# Shaping a nanobody against a Brevibacillus DUF2007 protein

A tryptophan on a target helix is the most distinctive residue of this binding site, surrounded by side chains from the nanobody's framework and its CDR loops. The target is a DUF2007 domain-containing protein from Brevibacillus, possibly a single domain of it.

Target sequence: MEKSLYFVVSWADAKQYSDALKKLGIEHIIETPEEIPSLVPGELAFVFPSLPVRIYAKVRTLFSHNGKRY

Starting nanobody: QVQLQESGGGLVQAGGSLRLSCTTSGFTSSIRDLSWFRQAPGEEREFVGAIYRTSGSRDYADSVKGRFTISRDNAKNTFYLQMNSLKTEDTAVYYCAALYIVYGDDFRNRFNVYWGQGTQVTVSS

The predicted pose of the binder on its target:
């Protein structure tokens, strides 16, 4: 999977986002500060490829943010 | 399925030590990273530390650096949190959580996070 954008969450909240994305059928990977050094320890990143506008809108609504460019 | 079970919590005096265990079952080779969190009443869960499989490196919250150490025993499928020089502010329920990867054709289920039920640590002055 290409890596285009990501959304940062606490590890404590990661399960709810992963469950929601699975229900929506949206592919993602999870990365840690090992992969993205700008993350604070205890954070995870949900990483996505370039998304079609309709899928990006769903992801943005779920996370309530625009995300960050990988 | 992955199951996580914490143990080793209890009552300890300030300045004392305690070792928590997180026993894993189901698929130990699929666990990529493991973390410890804690939650005091009325507060959000707070990151304590993590151990990463790929590098073997460890991260700790600033509030516990130098006092807490995470270790792993692969033969027992168990992770440990060694807590030294305990303070009353360390009182909380401690949870372990695992990030694991399932390799296969279904990319939508590739990553999962599992939590244990928690173990109470109470530090008295």
């Amino acid at each position: 999977m290409e890596k285009s954008l990501y959304f940062v969450v606490s590890w404590a909240d990661a399960k709810q986002y992963s469950d929601a994305l699975k229900k929506l059928g949206i592919e993602h990977i999870i990365e840690t500060p090992e992969e993205i050094p700008s993350l604070v320890p205890g954070e995870l990143a949900f990483v996505f490829p370039s998304l079609p506008v309709r899928i990006y809108a769903k992801v943005r609504t779920l996370f309530s943010h625009n995300g960050k460019r990988y | 399925q992955v199951q996580l079970q914490e143990s080793g919590g209890g009552l300890v005096q300030a300045g004392g030590s305690l070792r928590l265990s997180c026993t894993t079952s189901g698929f130990t080779s699929s666990i990529r990273d493991l973390s410890w969190f804690r939650q005091a009443p009325g507060e959000e869960r707070e990151f304590v530390g993590a151990i990463y499989r790929t590098s073997g490196s460890r991260d700790y919250a600033d509030s516990v650096k130098g006092r807490f150490t995470i270790s792993r025993d692969n033969a027992k499928n168990t992770f440990y949190l060694q807590m030294n020089s305990l303070k009353t502010e360390d009182t909380a329920v401690y949870y372990c959580a695992a990030l694991y990867i399932v390799y296969g054709d279904d990319f939508r289920n590739r990553f999962n996070v599992y939590w244990g039920q928690g173990t109470q640590v109470t530090v008295s002055s």

Numbering runs sequentially along each chain, without an antibody scheme. The tryptophan, target W11, initially meets binder S35, F37, A97, L99, V113 and W115. All structures here are models, so every effect on binding is a prediction.

Each candidate edits the working design, meaning the best nanobody so far, and replaces it only if predicted to bind better.

## 1. A97→W

In CDR3, the small A97 rests against target W11. With tryptophan there, the candidate is predicted to bind worse. The new ring contacts target W11 and L44 and hydrogen-bonds to the W11 backbone, but binder L99 and W115 lose their hold on W11. The added bulk probably displaces useful neighbours.

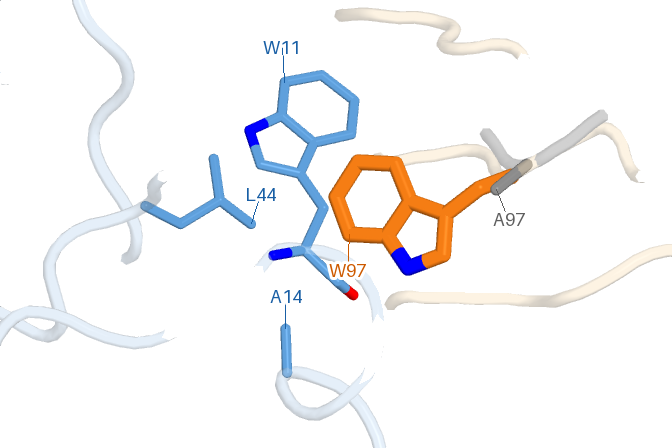
A97→W with target W11, A14 and L44, showing the old side chain in gray, the new one in orange and target residues in blue. Here and below, any dashes link polar atoms that lie close in one sampled model; a bond that most other predictions lack is treated as absent in the text.

## 2. D33→W

D33 in CDR1 sits near target E34, another negative charge. The tryptophan variant is a poorer predicted binder. No reliable pose emerges, so the cause is uncertain, though the ring's bulk may outweigh any relief from charge repulsion.

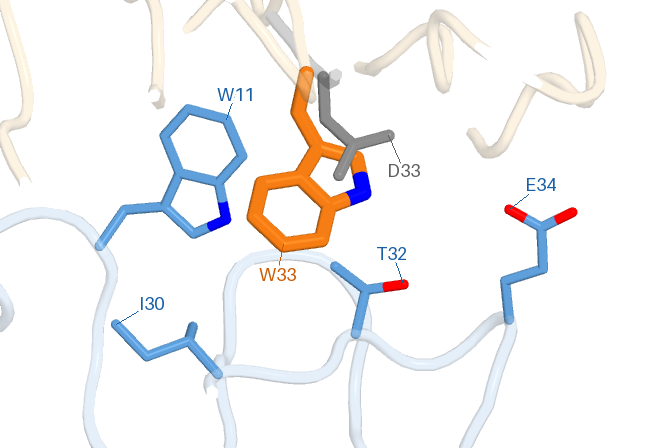
D33→W with target W11, I30, T32 and E34.

## 3. S35→T + S57→T

S35 in CDR1 lies against target W11, while S57 in CDR2 only grazes target E34. Adding a methyl group to each gives a predicted loss. The complex cannot be modelled with confidence, and neither edit can be singled out.

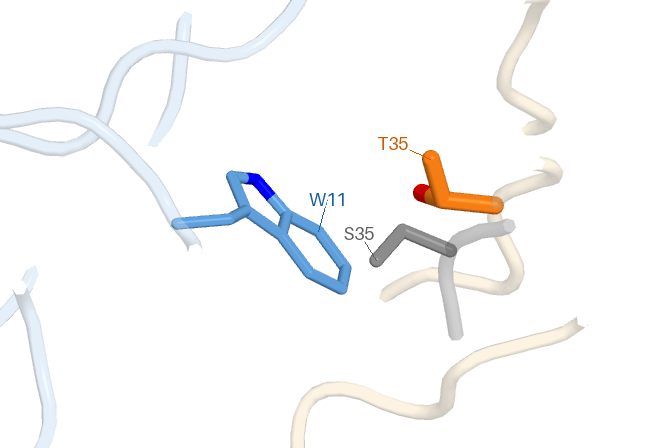
S35→T beside target W11.

## 4. S57→R

Here S57, with its faint contact to target E34, changes alone. The candidate is predicted to bind better and becomes the working design. R57 lies against target P33 and hydrogen-bonds to its backbone. Arginine's length likely brings a donor within reach of a carbonyl too distant for serine.

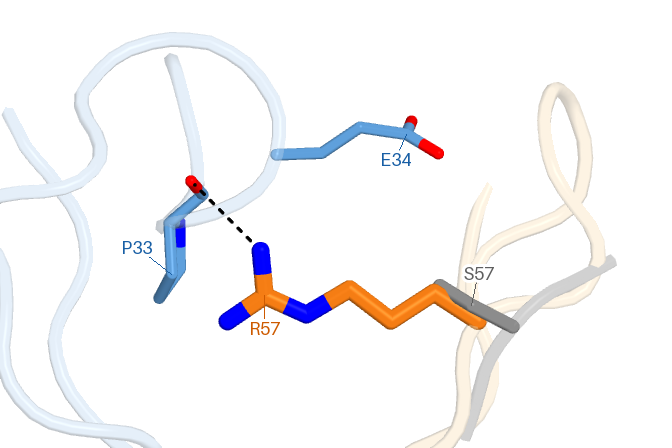
S57→R with target P33 and E34.

## 5. S35→F

Phenylalanine replaces the small serine beside target W11. The predicted loss is large. F35 still touches W11, as binder V113 now does, but binder D33 loses W11, W115 loses target A12, and F111 loses a backbone hydrogen bond to target K22. The ring seems to crowd the surrounding interface.

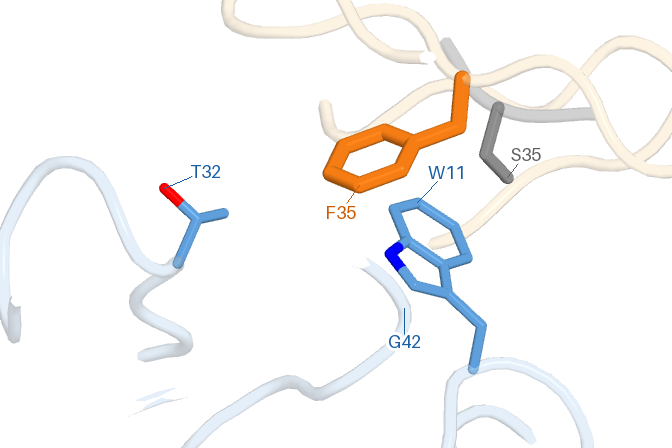
S35→F with target W11, T32 and G42.

## 6. Y52→I + L99→P

Y52 in CDR2 covers target T32 and E34, and L99 in CDR3 meets target W11, I30 and L44. This candidate is a far poorer predicted binder. It has no dependable pose. Losing the aromatic surface could matter, as could proline's restriction of the backbone.

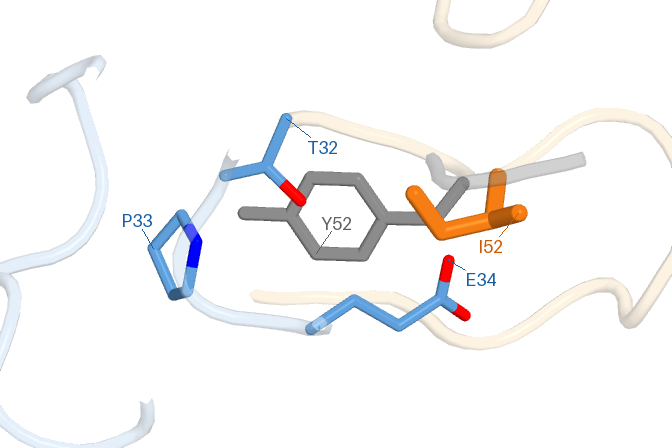
Y52→I with target T32, P33 and E34, the variant overlaid on the earlier design's pose.

## 7. F111→L + V113→Y

In CDR3, F111 contacts target A14, S18 and I30, and its backbone hydrogen-bonds to target K22. V113 skims target W11, A14 and K15. Together the edits bring a large predicted loss. Y113 engages those same helix residues and bonds to the W11 backbone, while L111 keeps only I30. Lost packing or tyrosine's bulk could be responsible.

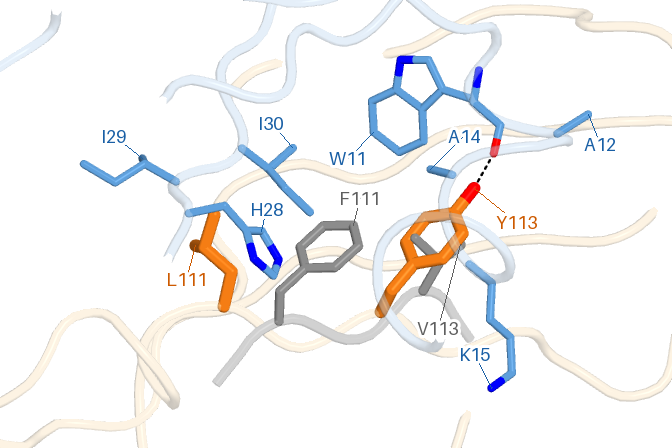
F111→L + V113→Y with target residues including W11, A14, K15 and I30.

## 8. T54→S

T54 in CDR2 makes only glancing contact with target E34. Predicted binding is about the same with serine, so T54 stays. The contact remains marginal, suggesting that threonine's methyl group contributes little.

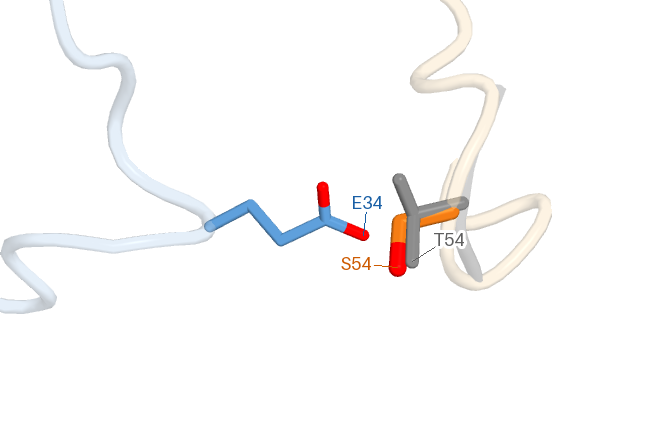
T54→S near target E34.

## 9. Y103→L + F111→L

Y103 in CDR3 has no consistent target partner, whereas F111 meets target A14, S18, I30 and K22. The double leucine variant is predicted to bind far worse. L103 remains unengaged. L111 keeps the packing partners, but its backbone hydrogen bond moves from K22 to S18. Binder L99 loses target I30, while S55 gains packing against target E34. A second large loss involving F111→L casts suspicion on that edit without isolating it.

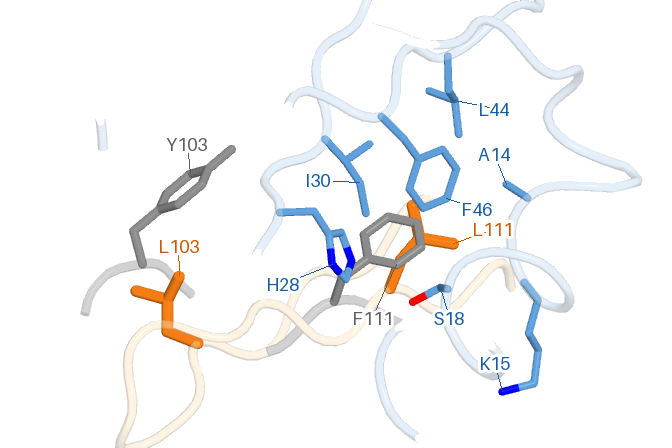
Y103→L + F111→L with target residues including A14, S18 and I30.

## 10. S35→L

S35, next to target W11, becomes an aliphatic leucine. The result is a poorer predicted binder. L35 touches W11, as does binder V113, but D33 loses that contact and W115 parts from target A12. The resemblance to phenylalanine suggests that space is limited here.

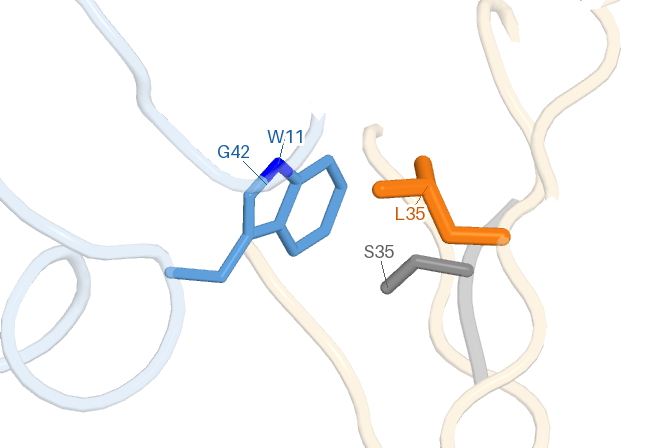
S35→L with target W11 and G42.

## 11. D33→Y

In the working design, D33 touches target W11 as well as lying near target E34. Tyrosine produces a predicted loss. Y33 contacts target W11, T32 and L44 and hydrogen-bonds to the backbone of target G42. These richer contacts do not explain the result, although both aromatic replacements hint that a small residue fits better.

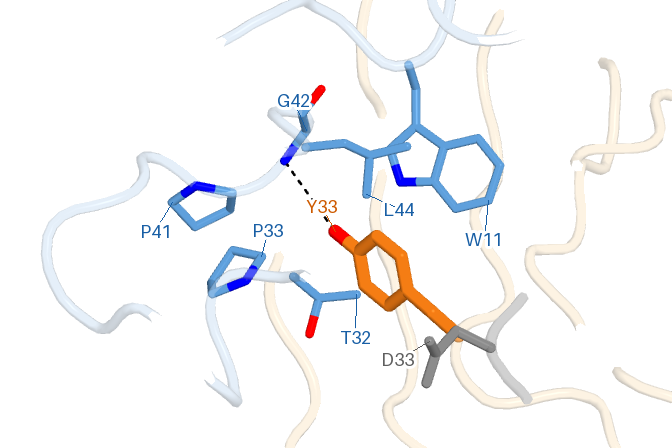
D33→Y with target residues including W11, T32, G42 and L44.

## 12. A98→L

A98 in CDR3 scarcely reaches target W11. Leucine leaves predicted binding essentially unchanged, and alanine is retained. L98 is no more engaged, so this side chain probably points away from the interface.

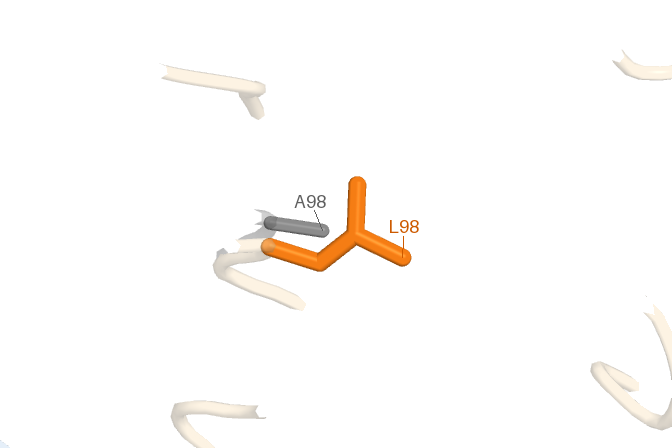
A98→L, with no target residue near enough to draw.

## 13. S35→F + R57→K

S35 borders target W11, and R57 holds target P33 through packing and a hydrogen bond. The candidate is predicted to bind much worse. Its pose is unresolved. S35→F alone already causes a large loss, so little can be inferred about lysine.

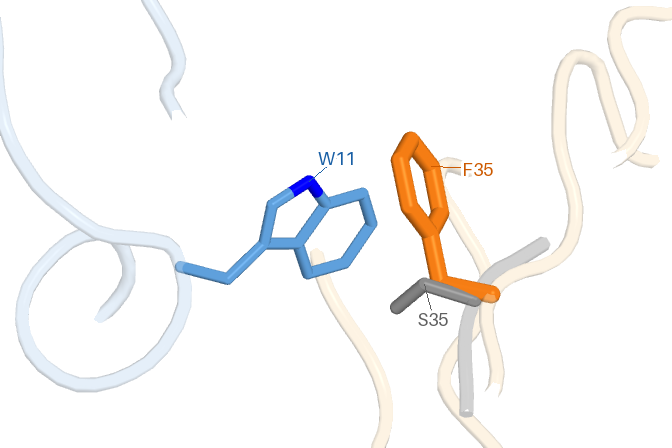
S35→F beside target W11.

## 14. R57→L + N112→E

R57 bonds to the backbone of target P33, while N112 in CDR3 brushes target K15 and K22. A predicted loss follows. L57 finds no lasting contact, and E112 only skims K15 without forming a salt bridge. Binder R32 gains a hydrogen bond to target T32. Losing arginine's hold on P33 is a plausible cause, though either edit may contribute.

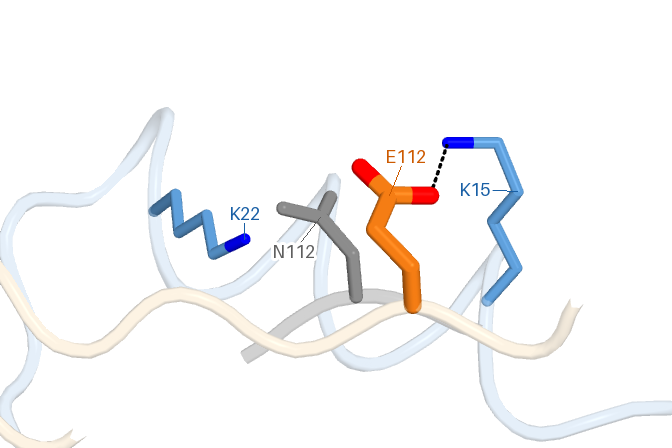
N112→E with target K15 and K22.

## 15. S35→I + T54→R

S35 sits against target W11, and T54 lies at the fringe of target E34. This pair makes a much poorer predicted binder. I35 retains W11, while R54 contacts E34 and forms a salt bridge with target E35. Those contacts do not account for the loss, but crowding at binder position 35 would fit earlier candidates.

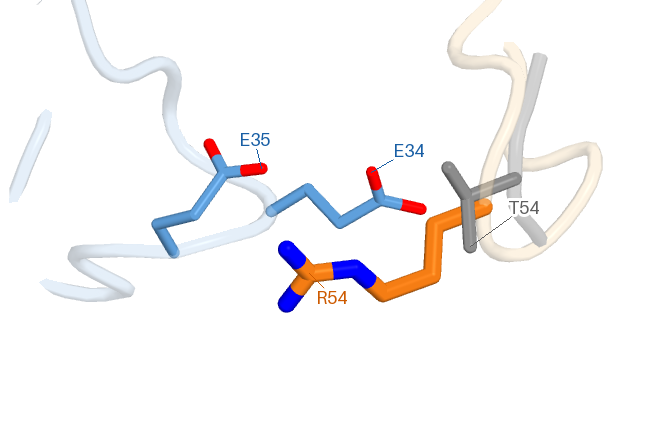
T54→R with target E34 and E35.

## 16. S35→I + F111→M

S35 adjoins target W11, and F111 spans target A14, S18, I30 and K22. Replacing both gives a large predicted loss. I35 still meets W11, but M111 keeps only I30. Binder R45 and W115 pick up target A12 and K15, respectively. Extra bulk at position 35 and the missing ring at 111 may both be costly.

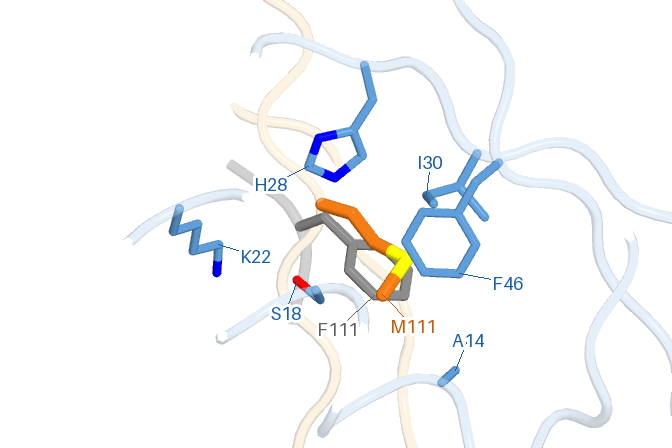
F111→M with target residues including A14, S18, K22 and I30.

## 17. Y103→F + V113→I

Y103 lacks a stable target contact, and V113 only just reaches target W11, A14 and K15. The candidate is a better predicted binder, and both edits join R57 in the working design. I113 settles against A14 and K15, F103 stays unengaged, and binder F107 gains target E27. Isoleucine's extra carbon plausibly fills a gap beside the helix, although an indirect effect of F103 cannot be excluded.

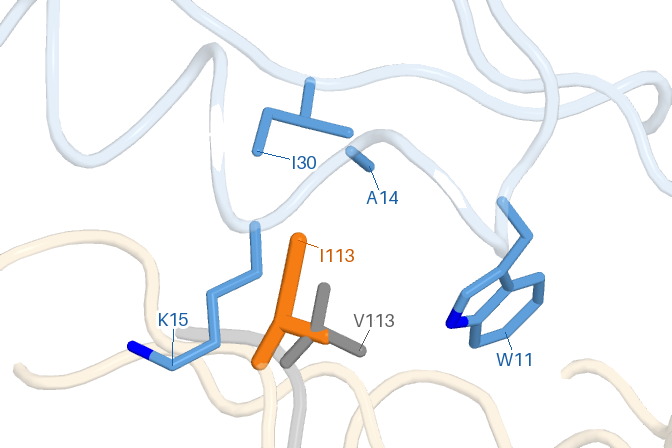
V113→I with target W11, A14, K15 and I30.

## 18. R108→W

R108 in CDR3 hydrogen-bonds through its backbone to target K22. With tryptophan, the nanobody is predicted to bind far worse. W108 lies against target E27 instead. Binder Y52 loses target T32, and R57 loses target P33. Binder R32 trades target I30 for T32 and E35, while L99 gains target L44. Such scattered changes suggest that the whole nanobody shifts.

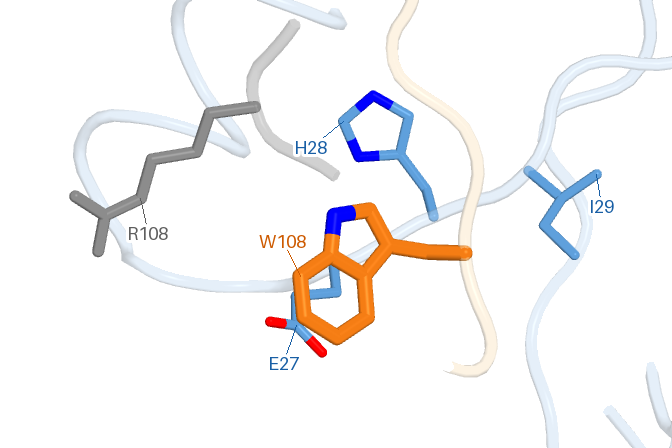
R108→W with target E27, H28 and I29, the old binder overlaid on the new pose.

## 19. R32→Y + S35→D

In CDR1, R32 hydrogen-bonds to the backbone of target I30, and S35 touches target W11. The outcome is a predicted loss. Y32 has no regular partner. D35 hydrogen-bonds to W11 and binder I113 reaches it too, but D33 loses W11, and F37 and W115 lose target A12. Both the missing bond and the disturbed packing may contribute.

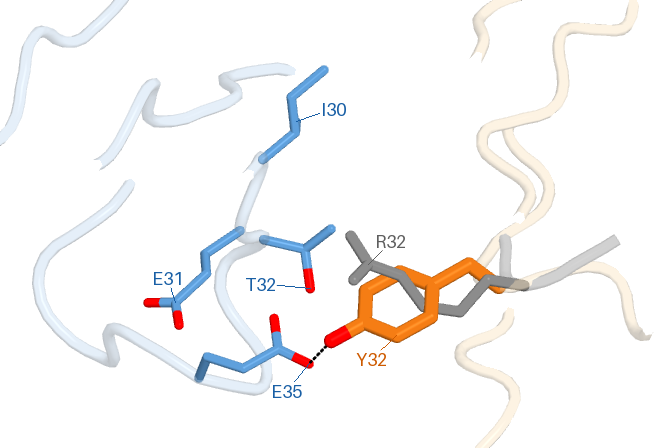
R32→Y with target I30, E31, T32 and E35.

## The resulting design

The best design carries S57→R + Y103→F + V113→I. It is predicted to bind far better than the starting nanobody, and its interface is modelled with confidence.

Final sequence: QVQLQESGGGLVQAGGSLRLSCTTSGFTSSIRDLSWFRQAPGEEREFVGAIYRTSGRRDYADSVKGRFTISRDNAKNTFYLQMNSLKTEDTAVYYCAALYIVFGDDFRNRFNIYWGQGTQVTVSS

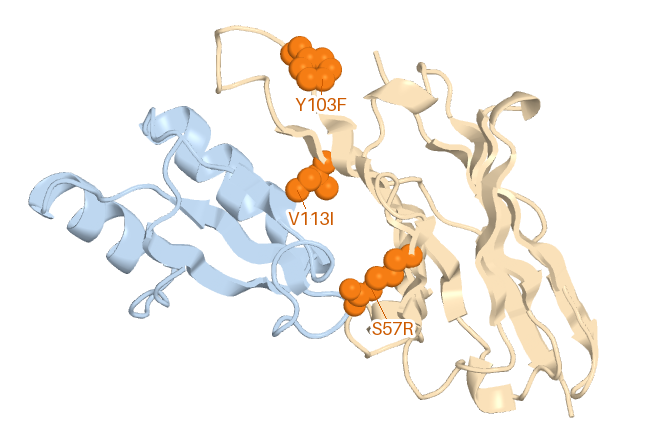
The final complex, with the target in pale blue, the binder in pale orange and side chains that differ from the start as orange spheres.

## What this target wants

The predictions favor preserving the snug enclosure of target W11. Binder D33, S35 and A97 stay small, while F37, L99 and W115 supply hydrophobic walls. Every candidate that enlarges position 33, 35 or 97 is a poorer predicted binder, even when it adds contacts.

Along the target's strand and following loop, the models favor long hydrogen-bond donors: binder R32 reaches the backbone of target I30, and R57 that of target P33. Nearby, binder Y52 provides an aromatic face and S55 bonds to target E34.

Beside the helix, the favored CDR3 has a medium-sized hydrophobic residue, I113, against target A14 and K15, though it is tested only alongside F103. It also keeps aromatic F111 against target I29 and I30, with R108, F111 and N112 bonding to target K22. The predictions argue against tryptophan at binder position 108 and, from paired edits only, against leucine or methionine at 111. The edits T54→S and A98→L make little predicted difference.